# An antibody Fv against a MarR family regulator

The binder covers a surface of helices, strands and loops on a MarR family transcriptional regulator from Desulfobacteraceae, where hydrophobic side chains lie among charged ones. Structures, and every gain, loss or tie in binding, come from computation rather than measurement.

Target: MTRPPKFSTQNPISSPQHQLHIQFQLLQLLAENPCMSQRDLSRKMGVALGRVNYCLTGLKEKGFIKLENFKGSTHHIRYAYILTPSGFEEKLRLTVRFLKRRLKEYEEIKTQIRSLTREVAQTDPTLLKNL

Starting design: VH: QVQLQQSGAELMNPGASVKISCKSTGYTSPTLAMEWVKQRPGHGLEWMGEIMIRYGPTNHNEKFKGKAIFTADASSNTAYMELSSLTSEDSAVYYCARRRYGLLFWVNYWGQGTLVTVSA VL: DVLMTQTPLSLPVSLGDQASISCRSSQTLLSASGSNFLEWYLQKPGQSPKLLIYKASNRASGVPDRVSGSGSGTDFTLKISRVEAEDLGVYYCFQYLQWPFTFGGGTKLEIK

Here is the predicted structure of the unmutated complex.
Amino acid sequence: MTRPPKFSTQNPISSPQHQLHIQFQLLQLLAENPCMSQRDLSRKMGVALGRVNYCLTGLKEKGFIKLENFKGSTHHIRYAYILTPSGFEEKLRLTVRFLKRRLKEYEEIKTQIRSLTREVAQTDPTLLKNL
Amino acid sequence: QVQLQQSGAELMNPGASVKISCKSTGYTSPTLAMEWVKQRPGHGLEWMGEIMIRYGPTNHNEKFKGKAIFTADASSNTAYMELSSLTSEDSAVYYCARRRYGLLFWVNYWGQGTLVTVSA
Amino acid sequence: DVLMTQTPLSLPVSLGDQASISCRSSQTLLSASGSNFLEWYLQKPGQSPKLLIYKASNRASGVPDRVSGSGSGTDFTLKISRVEAEDLGVYYCFQYLQWPFTFGGGTKLEIK
């Protein structure tokens, strides 16, 4: 029922790195649909509503998004989180940054696979046939 | 490749309203706005505002708020601009444009322009 | 609003000359990420504007090497190293950092 305490505090991911990833996810989702509510974003990202609000506020303060009111389809006031031109550029920068990180992780995994394959080949090469 | 086709020239009486269309072909990204630009003879280019076709939010140059209304039909990928209470100051060529931000290089597409002439 | 001031308003040249057009903004166009949100357009008579330069210094597709952009912050320059007949028309700078986006007043490049 209740969450066990504190195992996630041993995760090597730092608070700034986690916040940057959340900022990237927000920019991606808002670039596709600027009309997502904070609750929609929270649900889609699996991130607490308060964290979404905090990160959106940071993006607004940095000038990467603009909150816009408008009269939409059914009710008088709707909200949109519109990426500014600099917000789209920041999204591109983060896309490249995270792509580079993924490529590095891929090379590390390739090295690990090579090492594991060598160990099996030295022990019982017939086990490689089933991979 | 995007092509923007605007509606034809309009000759209007003072005080009337006119609605200009701009149809996009070859592209459907919901993240691009359709922008509107006015060019009066001798006055250069003026950015009027934009609309996000799929979702409806607009950004206006305050100079044109109340003069120009931006709407869109996402199913036909067509944007519209309605000019009201026309005066001779509204006689101009009006362009629609789509600009692209993100992972791709900058891409700029412009309509051919729509001449609106308001008789004296 | 960001005011964009172009000079000169008219630039008469002979073919083969170098041409230089200045654009000054009332506010910096340098974003927090270090990019300048400035474009240069050429409009020939009876045609739509065509993008020449984006982010102050990057040539758009199909723009010849003789056309270049430079500058940062509030001061920007467009240069054409050897003017050809196809370069004639009205040049506009355009800022797209802040809404409302704004154009400069234009510079007409014309034959002496």

H: and L: mark the binder's heavy and light chains, each numbered sequentially; unprefixed residues belong to the target. Initially, CDR-H2 covers P34, F70 and I82, CDR-L3 lies against P85, and CDR-L1 and CDR-L2 surround E89. Each variant is built on the baseline, the best design so far.

## Variant 1

Problem: Relative to the baseline, is H:Y101F/L:S31W/L:F37N predicted to bind more tightly or more loosely?

Solution: Far more loosely. In the baseline, H:Y101 touches F88, L:S31 hydrogen-bonds to E89, and L:F37 covers P85, S86 and E89. The variant has no reliable modelled placement. Losing a hydrogen-bonding serine and an aromatic cover near E89 could be costly, but no substitution can be blamed individually.

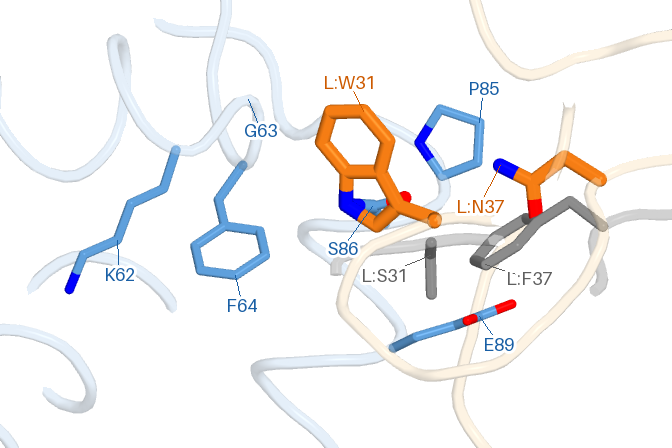
L:S31W and L:F37N near F64, P85, S86 and E89, with old side chains gray, new ones orange and target residues blue. The close-ups each come from a single predicted structure, whose polar contacts are dashed; the description keeps to bonds found in a majority of the models.

## Variant 2

Problem: Is H:T58D/L:S35N/L:F37M expected to bind worse than the baseline?

Solution: Yes, worse. H:T58 has no lasting target contact, whereas L:S35 hydrogen-bonds to E89 beside L:F37. The new complex is too uncertain to inspect. Asparagine may not reproduce serine's short reach, and flexible methionine may replace a flat ring poorly.

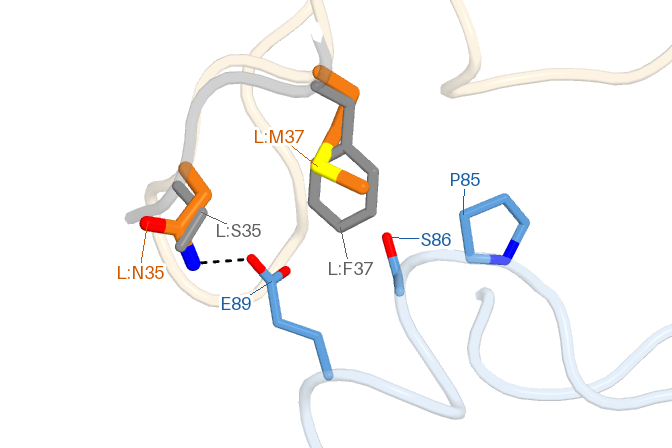
L:F37M and L:S35N beside P85, S86 and E89.

## Variant 3

Problem: How should H:T31N/H:P57I/L:W99Y rank against the baseline in predicted binding?

Solution: Above it, so all three substitutions are carried forward. In CDR-H1, H:N31 trades threonine's packing against A31, E32 and F88 for a hydrogen bond to the A31 backbone. H:I57 reaches P34, F70 and I82, a hydrophobic patch suited to its branched side chain; proline touched F70 and A80.

L:Y99 keeps K66 but gives up tryptophan's contacts with I82, T84 and P85. Elsewhere, L:A32 and L:S33 meet F64, while L:S31 loses its bond to E89. This comparison cannot apportion the credit.

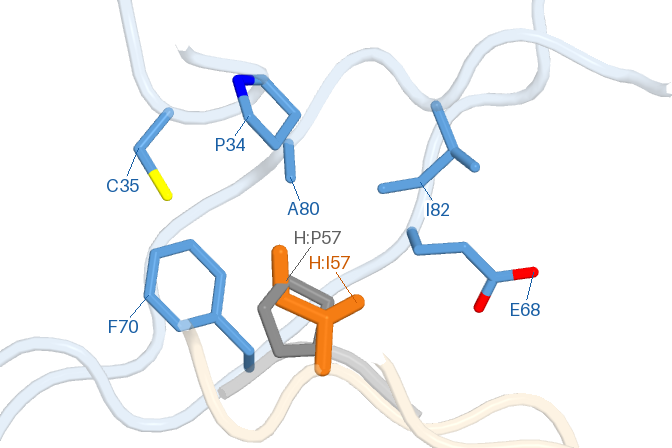
H:P57I among P34, F70, A80 and I82.

## Variant 4

Problem: Is H:N59S a tighter or a looser predicted binder than the baseline?

Solution: Tighter, and it becomes the baseline. The CDR-H2 asparagine hydrogen-bonds to K66, whereas serine bonds to both K66 and E68. A small hydroxyl that can accept and donate seems well suited to these oppositely charged strand residues. L:Y99 also gains contact with T84 and P85.

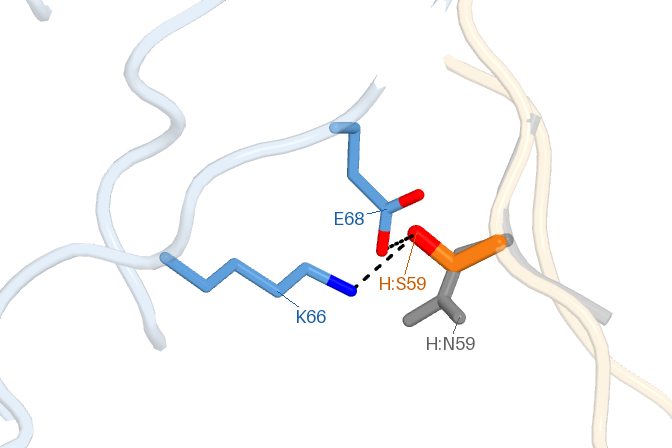
H:N59S beside K66 and E68.

## Variant 5

Problem: Is predicted binding worse for L:S35E/L:L97Y/L:Y99F than for the baseline?

Solution: Yes, far worse. In the baseline, L:S35 bonds to E89, L:L97 grazes S86, and L:Y99 rests against K66, T84 and P85. No dependable binding geometry emerges for the variant. Repulsion between the new glutamate and E89 is plausible, though the added bulk at L:97 or the missing hydroxyl at L:99 may contribute.

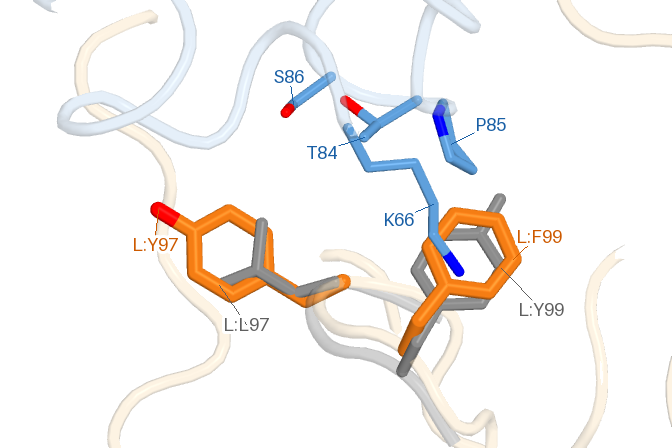
L:Y99F and L:L97Y near K66, T84, P85 and S86.

## Variant 6

Problem: Where does H:L32K/H:S59I/L:Y99S fall against the baseline in modelled binding?

Solution: Far below it. H:I59 touches E68 but cannot make serine's hydrogen bonds to K66 and E68. L:S99 only brushes K66, abandoning the tyrosine's packing around T84 and P85, and H:I57 loses touch with A80. Neither leucine nor lysine at H:32 holds a steady contact. The weakened grip around K66 probably matters most.

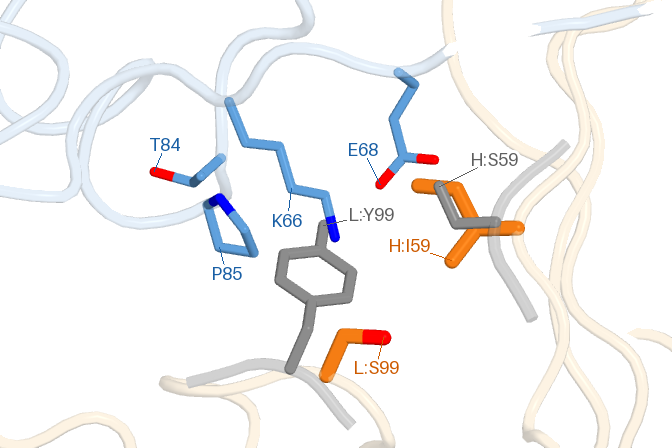
L:Y99S and H:S59I around K66, E68, T84 and P85.

## Variant 7

Problem: Should H:L32M/L:S33Y/L:S35R bind more tightly or more loosely than the baseline, by prediction?

Solution: Far more loosely. Both CDR-L1 serines originally hydrogen-bond to E89. L:Y33 bonds to E90 instead and reaches R93, while L:R35 forms a salt bridge with E89. L:A32 loses F64, and H:32 stays out of steady contact. These reasonable-looking interactions do not explain so large a drop; bulky residues may disturb the loop's fit.

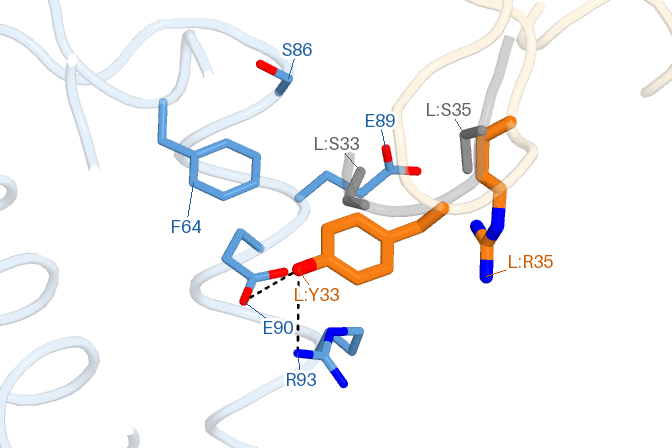
L:S33Y and L:S35R near F64, E89, E90 and R93.

## Variant 8

Problem: Does H:I57L/L:Y99R/L:F101M have worse computed binding than the baseline?

Solution: Yes, much worse. In the baseline, H:I57 fills the patch of P34, F70, A80 and I82, while L:Y99 and L:F101 both touch P85. The variant cannot be positioned with confidence. Removing both CDR-L3 rings and putting a positive charge near K66 are possible causes; the effect of leucine alone is unknown.

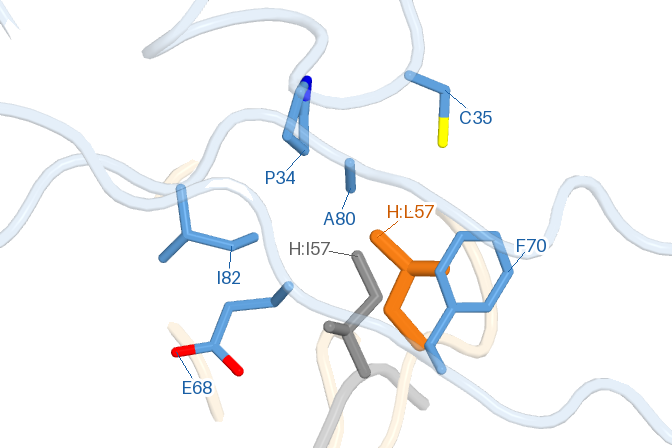
H:I57L among P34, F70, A80 and I82.

## Variant 9

Problem: How does H:A33H rank against the baseline in expected binding?

Solution: About level, and the baseline stays. The CDR-H1 alanine makes no persistent contact, and histidine only skims I82. There appears to be room for the ring but little for it to grip.

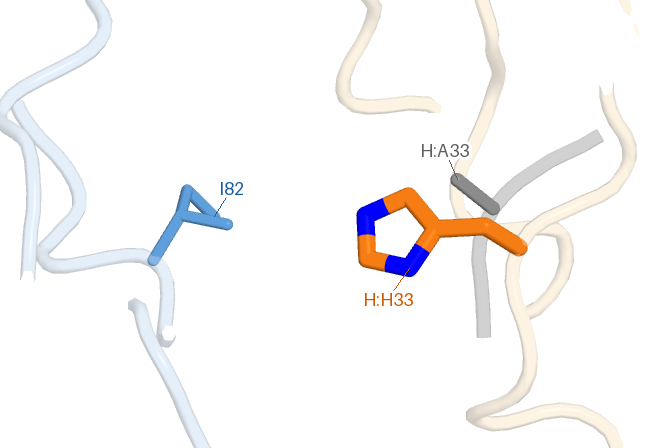
H:A33H near I82.

## Variant 10

Problem: Is the reversion H:I57P predicted to be tighter or looser than the baseline?

Solution: Looser. Proline keeps F70 and A80 and adds C35, but loses P34 and I82. H:Y55 gains N33, while H:M52 loses P34 and L:S33 loses F64. This isolates one substitution from variant 3 and suggests that isoleucine fills the hydrophobic patch better.

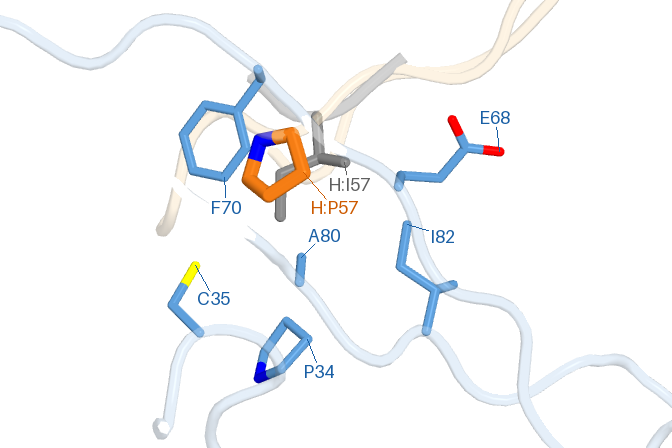
H:I57P among P34, C35, F70, A80 and I82.

## Variant 11

Problem: Is H:R54N modelled as a worse binder than the baseline?

Solution: No, they are comparable, and arginine is retained. This CDR-H2 residue has only a glancing contact with E32, which asparagine loses. Despite their opposite charges, the pair apparently contributes little.

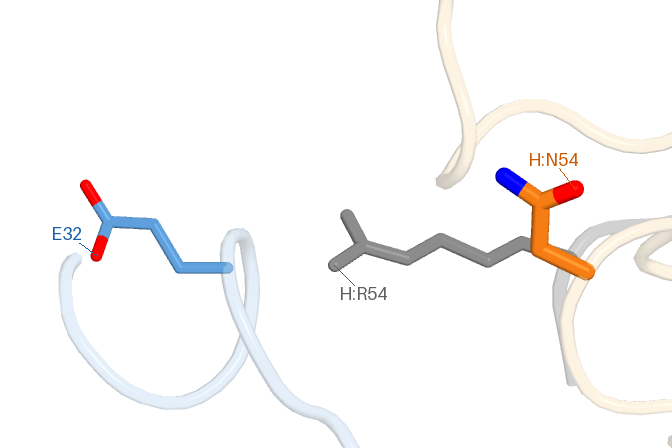
H:R54N near E32.

## Variant 12

Problem: Where should L:S33T stand against the baseline in predicted binding?

Solution: Level with it, so serine stays. Threonine preserves the hydrogen bond to E89 and the contacts with F64 and E90. Its extra methyl group seems to fit, but added packing against E89 brings no evident benefit.

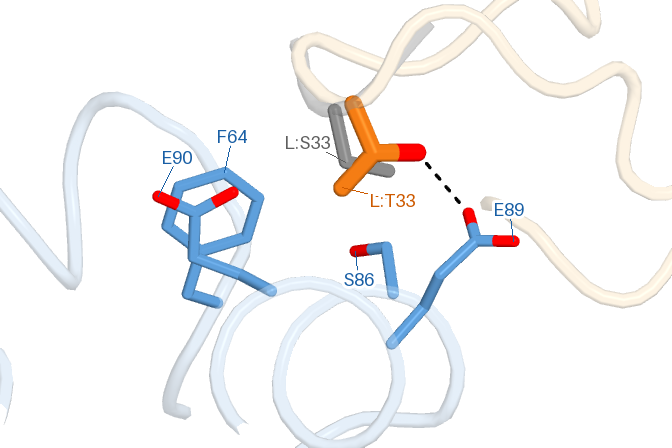
L:S33T beside F64, E89 and E90.

## Variant 13

Problem: Compared with the baseline, is L:Y96I expected to bind more tightly or more loosely?

Solution: More tightly, and it is carried forward. Both tyrosine and isoleucine at this CDR-L3 position touch P85. H:N31 gains packing against A31, while L:Y99 loses P85. The contacts do not clearly explain the gain, although a compact aliphatic side chain may sit more comfortably against the proline.

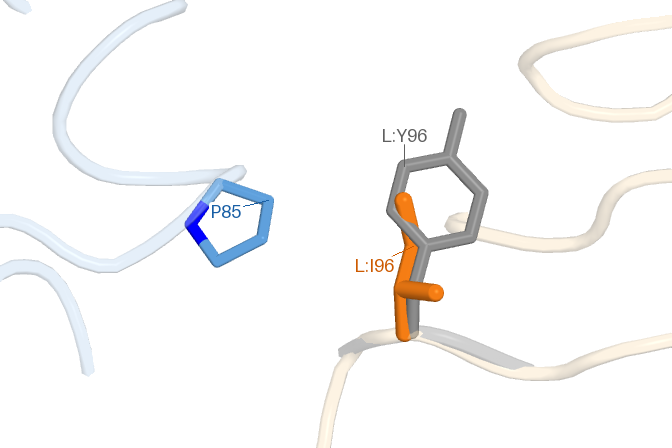
L:Y96I beside P85.

## Variant 14

Problem: Is H:L103I/L:S35Y/L:L97T predicted to bind worse than the baseline?

Solution: Yes, worse. In CDR-H3, H:I103 settles against L92, where leucine grazed L92 and V96. L:T97 loses a faint contact with S86, and L:Y99 regains P85. L:Y35 leans on E89 without serine's hydrogen bond, and L:S33 loses its bond to E89 too. Depriving the carboxylate of these partners is a likely cause.

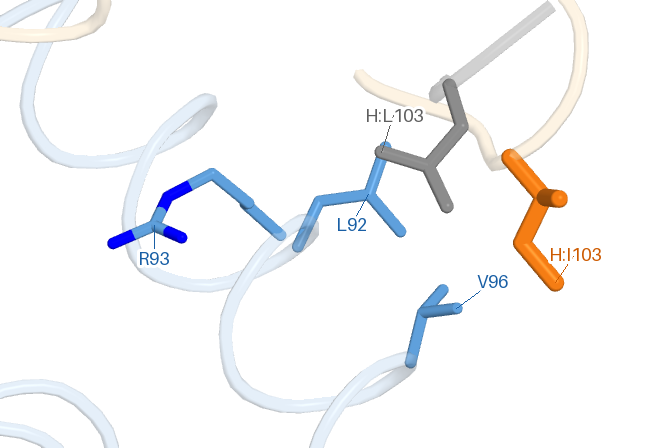
H:L103I near L92, R93 and V96.

## What this target wants

The best design is variant 13, which carries H:T31N/H:P57I/H:N59S/L:Y96I/L:W99Y. It has a confidently modelled interface and is predicted to bind far better than the starting design.

Final design: VH: QVQLQQSGAELMNPGASVKISCKSTGYTSPNLAMEWVKQRPGHGLEWMGEIMIRYGITSHNEKFKGKAIFTADASSNTAYMELSSLTSEDSAVYYCARRRYGLLFWVNYWGQGTLVTVSA VL: DVLMTQTPLSLPVSLGDQASISCRSSQTLLSASGSNFLEWYLQKPGQSPKLLIYKASNRASGVPDRVSGSGSGTDFTLKISRVEAEDLGVYYCFQILQYPFTFGGGTKLEIK

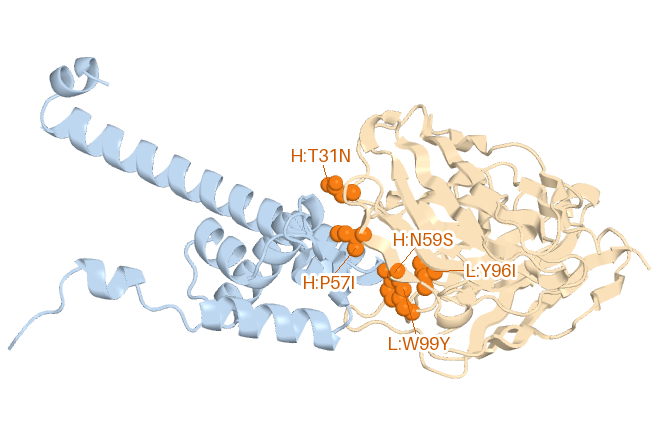
The whole final complex, with the target pale blue, the binder pale orange and side chains that differ from the start as orange spheres.

The predictions favor hydrophobic cover for P34, F70, A80 and I82, shared by H:M52 and H:I57, with isoleucine preferred to proline. Nearby, H:N31 and H:Y55 hydrogen-bond to the backbone of A31 and E32. K66 and E68 suit a small hydroxyl at H:59, supported by a salt bridge from H:E50 to K66.

Around P85, the favored design places isoleucine at L:96 amid aromatic rings at L:37, L:101 and H:101, with L:Y99 against K66 and T84. E89 is served by L:K55 and short hydroxyl side chains: serine or threonine at L:33, and serine at L:35. The changes tried at H:33 and H:54 make little difference.

The predictions argue against bulky or acidic replacements for the serines facing E89, and against removing the rings at L:37 and L:99. These cautions come from combined substitutions, so each position's share remains uncertain.